A serine sat in a loop near the start of the target's sequence, just after a proline, offering both its hydroxyl and its backbone for hydrogen bonds. Beside it ran a strand, and helices supplied much of the remaining site. The target was a two-component transcriptional regulator from Pseudomonadota, or possibly one domain of it, and the binder was an antibody Fv.

The target's sequence was: MDTLTLDPSSHRVTVDGEALEMGPTEFRLLHFFMTHPERVYSRSQLLDRVWGRNTYVEERTVDVHILRLRKVLAPSGCDRFVQTVRGAGYRFSLQA

The starting antibody was: VH: QVQLVESGGGVVRPGRSLRLSCAASGFTFKFNYMNWVRQAPGKGLEWVAYINLEGDEKYYRDSVKGRFTISRDDSKNTLYLQMNSLRTEDTAVYYCARMNRVVETRVGYFDDFDVWGLGTTVTVSS VL: DIVMTQSPLSLSVTPGEPASISCRSSQSLLHSNGLNYLDWYLQKPGHSPQLLIYLASKRFSGVPDRFSGSGSGTEYTLKISRVEAEDVGVYYCMQNFQFPLTFGQGTKLEIK

Every structure and outcome here was computed, and none came from a measurement. Residues were numbered sequentially along each chain. Each trial made one swap in the parent, meaning the best design up to that point.

## Trial 1: E104R

The first swap was E to R at heavy-chain position 104, in CDR-H3, where the glutamate lay against target T3 and T5. Versus the parent, the variant was predicted to bind about equally well. The arginine kept T5 and let go of T3. Reversing the charge mattered so little that its sign was probably unimportant here. The parent stayed.

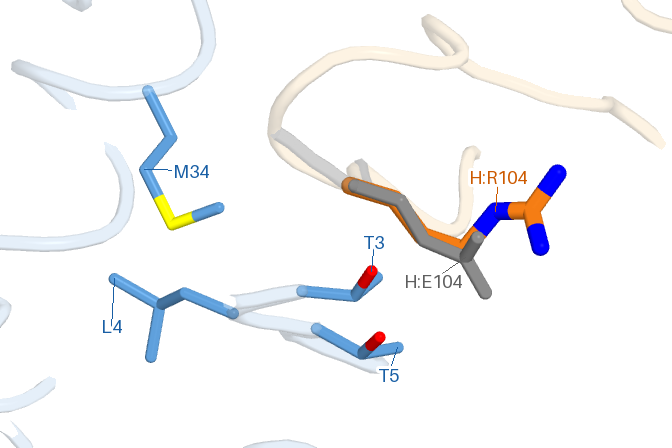
E to R at heavy-chain position 104, with the old side chain in gray, the new one in orange, and target T3, L4, T5 and M34 in blue. The close-ups each come from a single predicted structure, whose polar contacts are dashed; a bond that most other predictions lack is treated as absent in the text.

## Trial 2: N100D

Next came N to D at heavy-chain position 100, also in CDR-H3. The asparagine hydrogen-bonded to target D7 and to the side chain and backbone of that loop serine, S9. The swap seemed to leave predicted affinity lower, and it was dropped. The variant could not be placed reliably on the target. A likely reason was that aspartate lacked the amide's hydrogen-bond donor and brought a negative charge toward D7.

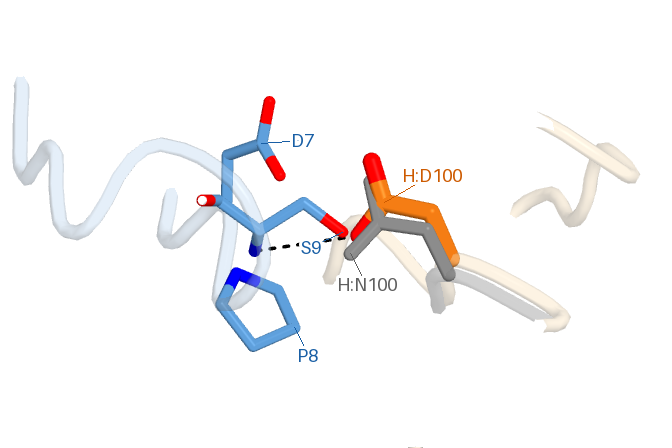
N to D at heavy-chain position 100, beside target D7, P8 and S9.

## Trial 3: E104N

Back at the glutamate resting on target T3 and T5, the swap was E to N at heavy-chain position 104. For this variant, computed binding was much higher, and it became the parent. The asparagine touched the same threonines, while heavy-chain T105 lost a hydrogen bond to the backbone of target D2. Those contacts did not explain the gain. Perhaps a short, neutral side chain suited the spot better than a long, charged one.

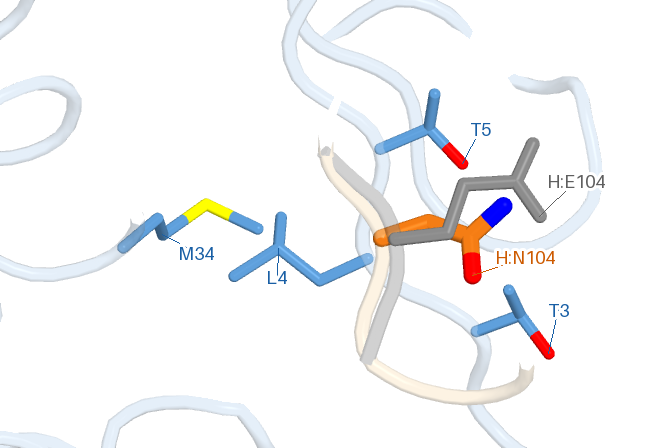
E to N at heavy-chain position 104, with target T3, L4, T5 and M34.

## Trial 4: T105I

One residue along came T to I at heavy-chain position 105. The threonine nestled among target L4, F81, F92 and L94, and hydrogen-bonded to the L4 backbone through both its backbone and its hydroxyl. This swap was expected to weaken the complex, so threonine stayed.

Isoleucine kept the hydrophobic neighbours and the backbone pairing, and added target T3, but it had no hydroxyl to offer L4. Heavy-chain N104 also traded its packing on target T3 and T5 for a hydrogen bond to T5. Extra hydrophobic surface apparently could not repay those losses.

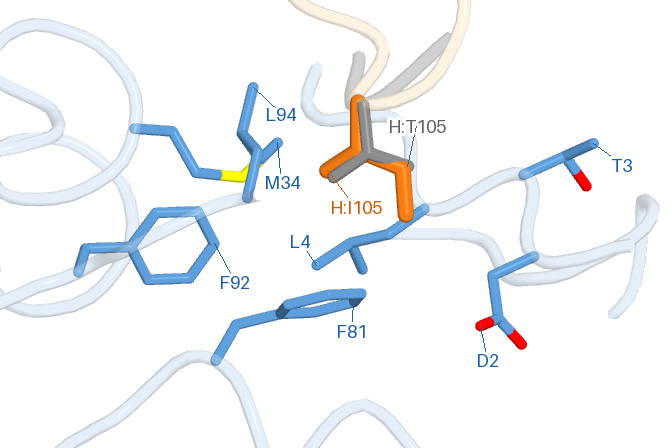
T to I at heavy-chain position 105, among target T3, L4, F81, F92 and L94.

## Trial 5: K30G

Over in CDR-H1, the swap was K to G at heavy-chain position 30, where the lysine only grazed target R49, V50, W51 and G52. Put simply, the antibody was now predicted to stick more tightly, and the glycine was carried forward. It made no lasting contact itself, but heavy-chain F31 gained one with target F27. Glycine may have let the loop settle, or removing a positive charge near R49 may have helped.

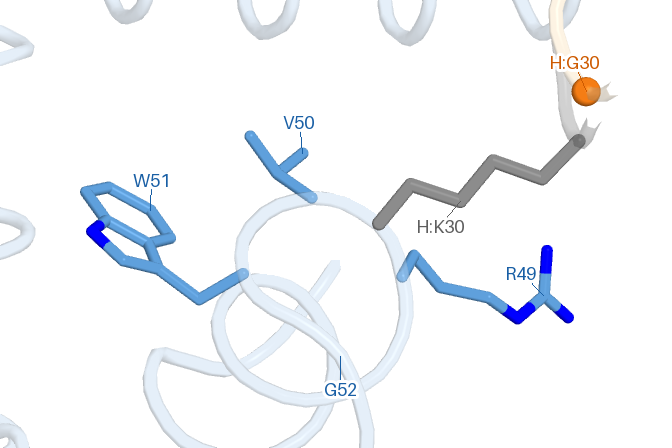
K to G at heavy-chain position 30, near target R49, V50, W51 and G52.

## Trial 6: N100L

N to L at heavy-chain position 100 replaced the amide bonded to target D7 and S9 with a hydrocarbon of similar size. The effect on predicted binding was strongly negative, and the parent stood. No dependable bound structure emerged. Presumably, matching the size was not enough without the hydrogen bonds.

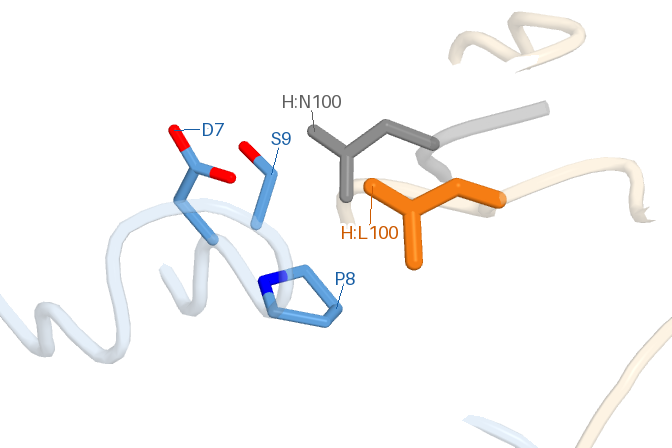
N to L at heavy-chain position 100, with target D7, P8 and S9.

## Trial 7: E54D

In CDR-H2 came E to D at heavy-chain position 54. The glutamate leaned on target H36, hydrogen-bonded to it, and formed a salt bridge with target R49. Compared with the parent, the variant was modelled to bind about as well, and it was not adopted. Aspartate gave up the packing but kept the hydrogen bond and salt bridge, suggesting that the carboxylate mattered more than side-chain length.

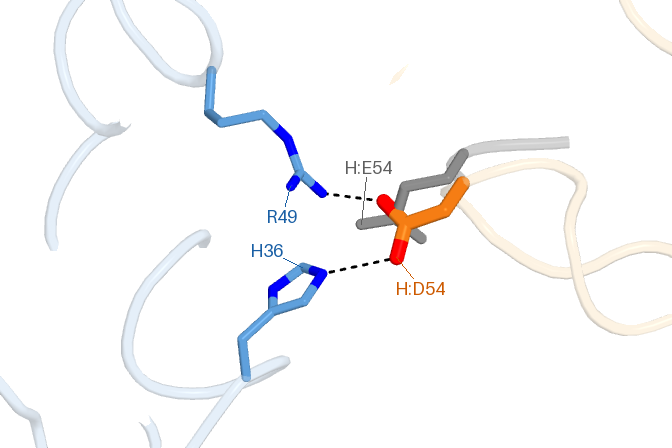
E to D at heavy-chain position 54, with target H36 and R49.

## Trial 8: F31K

The next swap was F to K at heavy-chain position 31, whose ring lay against the target's helical F27, R28 and H31. This appeared to leave computed affinity far lower, and it was discarded. Lysine merely brushed target H31 and R49, although heavy-chain R98 gained a hydrogen bond to target S9. Lost hydrophobic packing was the likely cost, perhaps compounded by a positive charge near the target's arginines.

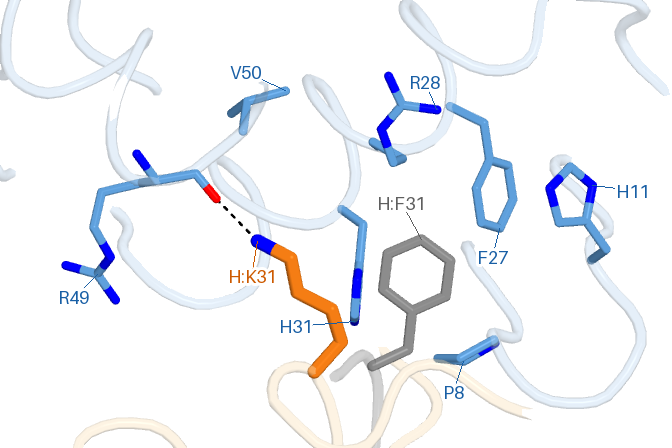
F to K at heavy-chain position 31, near target F27, R28, H31 and R49.

## Trial 9: N100F

N to F at heavy-chain position 100 put an aromatic ring where asparagine had bonded to target D7 and S9. For this swap, predicted binding was much lower, so asparagine remained. The variant's placement was uncertain, but a bulky ring with no polar group probably made a poor partner for those residues.

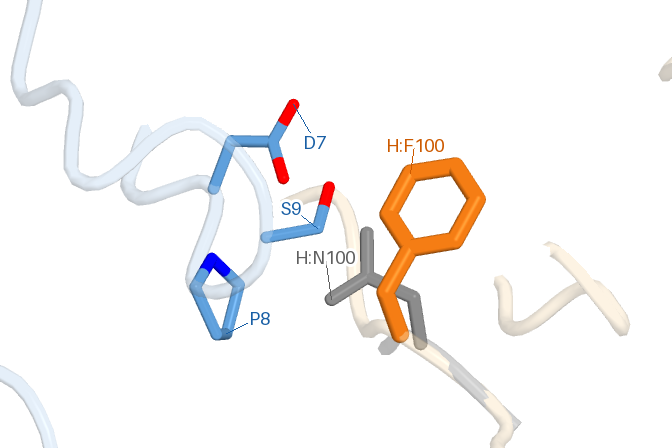
N to F at heavy-chain position 100, laid onto the parent's pose beside target D7, P8 and S9.

## Trial 10: R101K

Then came R to K at heavy-chain position 101, where the arginine made only glancing contact with target L6 and P8. Notably, this conservative swap was expected to weaken the complex greatly, and it was dropped. Lysine skimmed the same residues. Elsewhere, heavy-chain L53 lost target T35, and heavy-chain F31 picked up target H11. The local contacts offered no explanation, though arginine may have helped shape the antibody's loops.

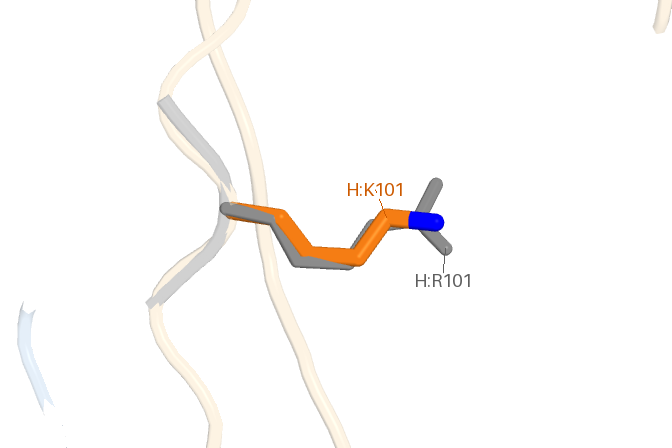
R to K at heavy-chain position 101, with no target residue close enough to draw.

## Trial 11: V102L

V to L at heavy-chain position 102 lengthened a side chain that rested on target D7. In plain terms, the antibody was predicted to hold on far less tightly, and valine stayed. Leucine reached target T5 as well as D7, so wider contact was no guarantee of improvement. Its bulk, or the loss of valine's strand-favoring branched shape, may have strained the adjacent backbone pairing with the target.

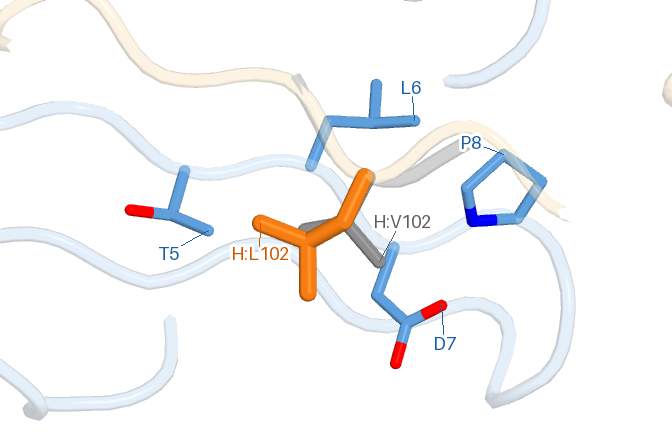
V to L at heavy-chain position 102, alongside target T5, L6, D7 and P8.

## Trial 12: N32F

Back in CDR-H1, the swap was N to F at heavy-chain position 32, where the asparagine had no consistent contact with the target. The effect on computed binding was positive, and this variant became the parent. The ring settled against target P8 and S9. Aromatic rings often pack well on proline, which plausibly accounted for the gain.

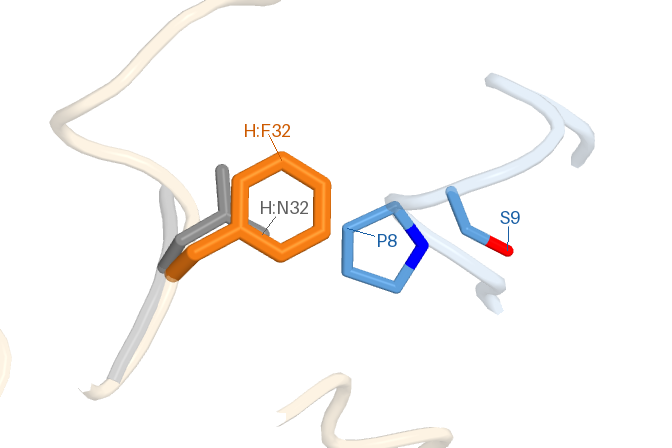
N to F at heavy-chain position 32, with target P8 and S9.

## Trial 13: V102A

V to A at heavy-chain position 102 trimmed the side chain lying against target D7. Versus the parent, the variant was predicted to bind worse, and it was set aside. Alanine scarcely reached target L6, D7 and P8. With both larger and smaller replacements falling short, valine's size and branching seemed to fit this spot.

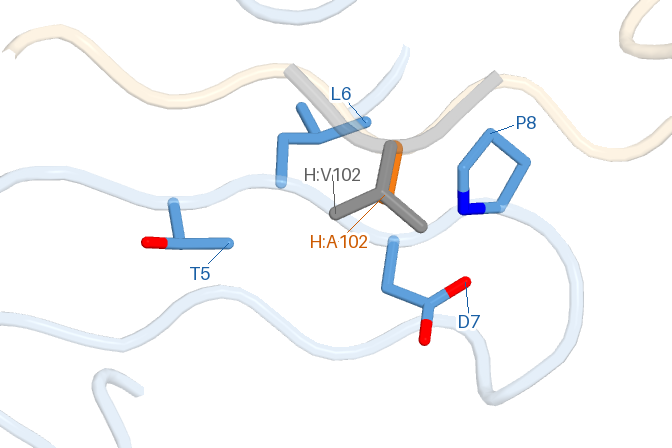
V to A at heavy-chain position 102, alongside target T5, L6, D7 and P8.

## Trial 14: F31L

F to L at heavy-chain position 31 exchanged the ring on target F27, R28 and H31 for an aliphatic side chain. It seemed that predicted affinity stayed about where it was, so the parent kept phenylalanine. Leucine packed only against target H31, and also hydrogen-bonded to it through its own backbone. Taken with the lysine result, this suggested a need for hydrophobic bulk, though not necessarily a ring.

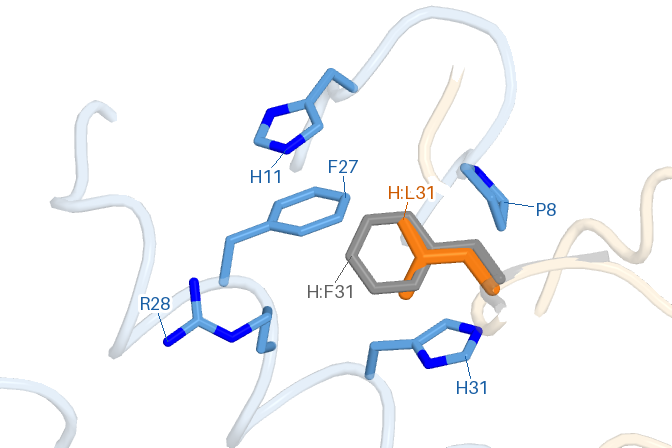
F to L at heavy-chain position 31, near target F27, R28 and H31.

## Trial 15: N104S

Next was N to S at heavy-chain position 104, where asparagine touched target T3 and T5. For this swap, modelled binding was roughly steady, and asparagine was retained. Serine touched only T5, as arginine had. Contacts thus did not sort the variants here, but a preference for small, neutral, polar side chains would fit them all.

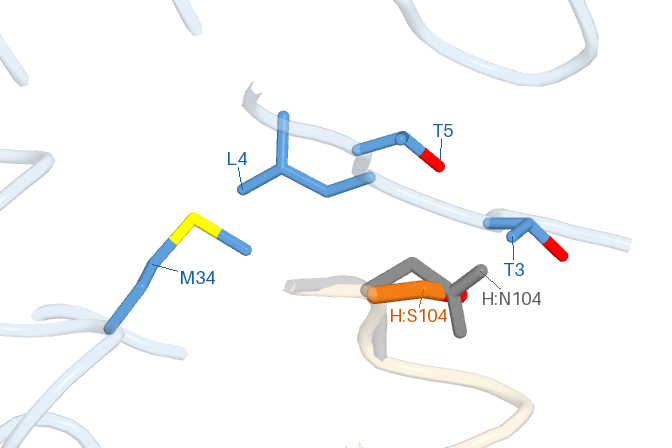
N to S at heavy-chain position 104, with target T3, L4, T5 and M34.

## Trial 16: F32R

F to R at heavy-chain position 32 replaced the ring covering target P8 and S9. The swap was expected to weaken the complex considerably, and it was not kept.

Arginine still lay against P8, and it hydrogen-bonded to the P8 backbone and to S9. Heavy-chain R98 and N104 gained hydrogen bonds too, but N104 lost target T3, heavy-chain L53 lost target T35, and heavy-chain F31 traded target F27 for R49. The new polar bonds apparently could not make up for the missing ring and the disturbed packing.

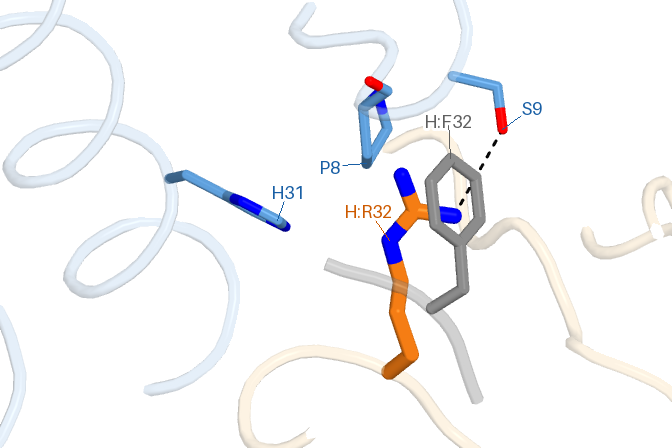
F to R at heavy-chain position 32, with target P8, S9 and H31.

## Trial 17: R101F

R to F at heavy-chain position 101 revisited the arginine that skimmed target L6 and P8. Simply put, the antibody was predicted to stick much less tightly, so arginine stayed. Phenylalanine made the same faint contacts, which again explained little. Since neither lysine's charge nor a flat ring could substitute, the guanidinium group may have had a structural role within the antibody.

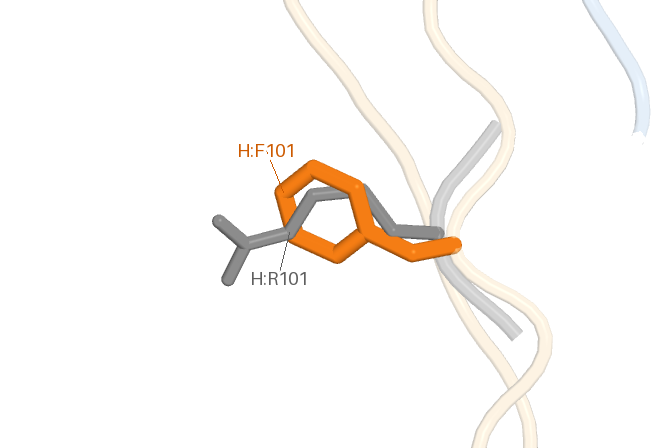
R to F at heavy-chain position 101, with no target residue near enough to show.

## Trial 18: N100L

N to L at heavy-chain position 100 again replaced the amide bonded to target D7 and S9, now in a parent carrying heavy-chain F32. The effect on predicted binding was negative, and the parent stood. This time leucine could be placed, against target P8 and S9, and heavy-chain F31 also reached P8. That packing probably fell short of replacing asparagine's hydrogen bonds.

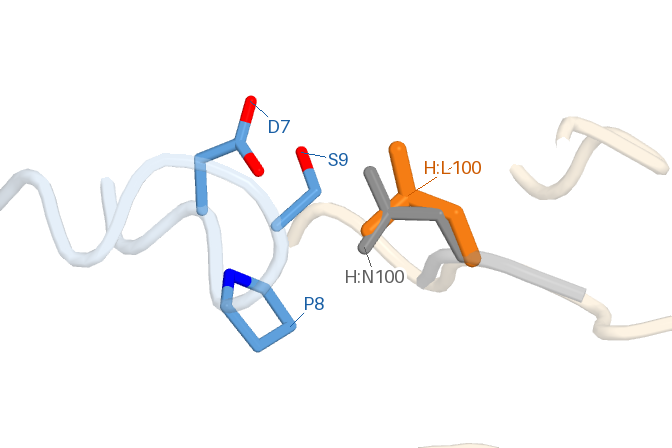
N to L at heavy-chain position 100, beside target D7, P8 and S9.

## What the target asked of a binder

The best design overall came from trial 12 and carried three heavy-chain swaps: K to G at position 30, N to F at position 32, and E to N at position 104. It was predicted to bind far better than the start, and its interface was modelled with confidence.

Its sequence was: VH: QVQLVESGGGVVRPGRSLRLSCAASGFTFGFFYMNWVRQAPGKGLEWVAYINLEGDEKYYRDSVKGRFTISRDDSKNTLYLQMNSLRTEDTAVYYCARMNRVVNTRVGYFDDFDVWGLGTTVTVSS VL: DIVMTQSPLSLSVTPGEPASISCRSSQSLLHSNGLNYLDWYLQKPGHSPQLLIYLASKRFSGVPDRFSGSGSGTEYTLKISRVEAEDVGVYYCMQNFQFPLTFGQGTKLEIK

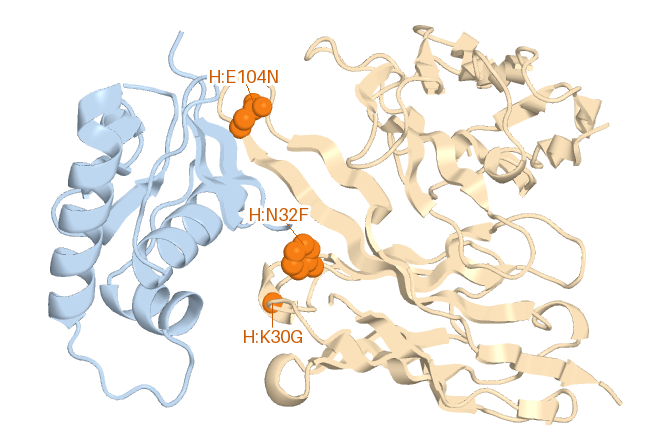
The whole final complex, with the target in pale blue, the antibody in pale orange, and the side chains that differ from the start as orange spheres.

Heavy-chain residues carried the modelled interface, with no light-chain contact evident. In CDR-H3, V103 and T105 paired backbone to backbone with target L6 and L4. Around that pairing, the predictions favored asparagine at heavy-chain position 100 for bonding to target D7 and S9, arginine at 101, valine at 102, a small neutral residue such as asparagine or serine at 104, and threonine with its hydroxyl at 105.

In the other heavy-chain loops, they favored glycine over lysine at 30, phenylalanine or leucine at 31 against the target's helix, and phenylalanine at 32 over target P8 and S9. Either acidic residue served at 54, facing target H36 and R49.

The predictions argued against positive charges at heavy-chain positions 30 to 32, acidic or hydrophobic replacements at 100, resizing the valine at 102, and long charged side chains at 104. They also discouraged treating heavy-chain R101 as dispensable just because it hardly met the target.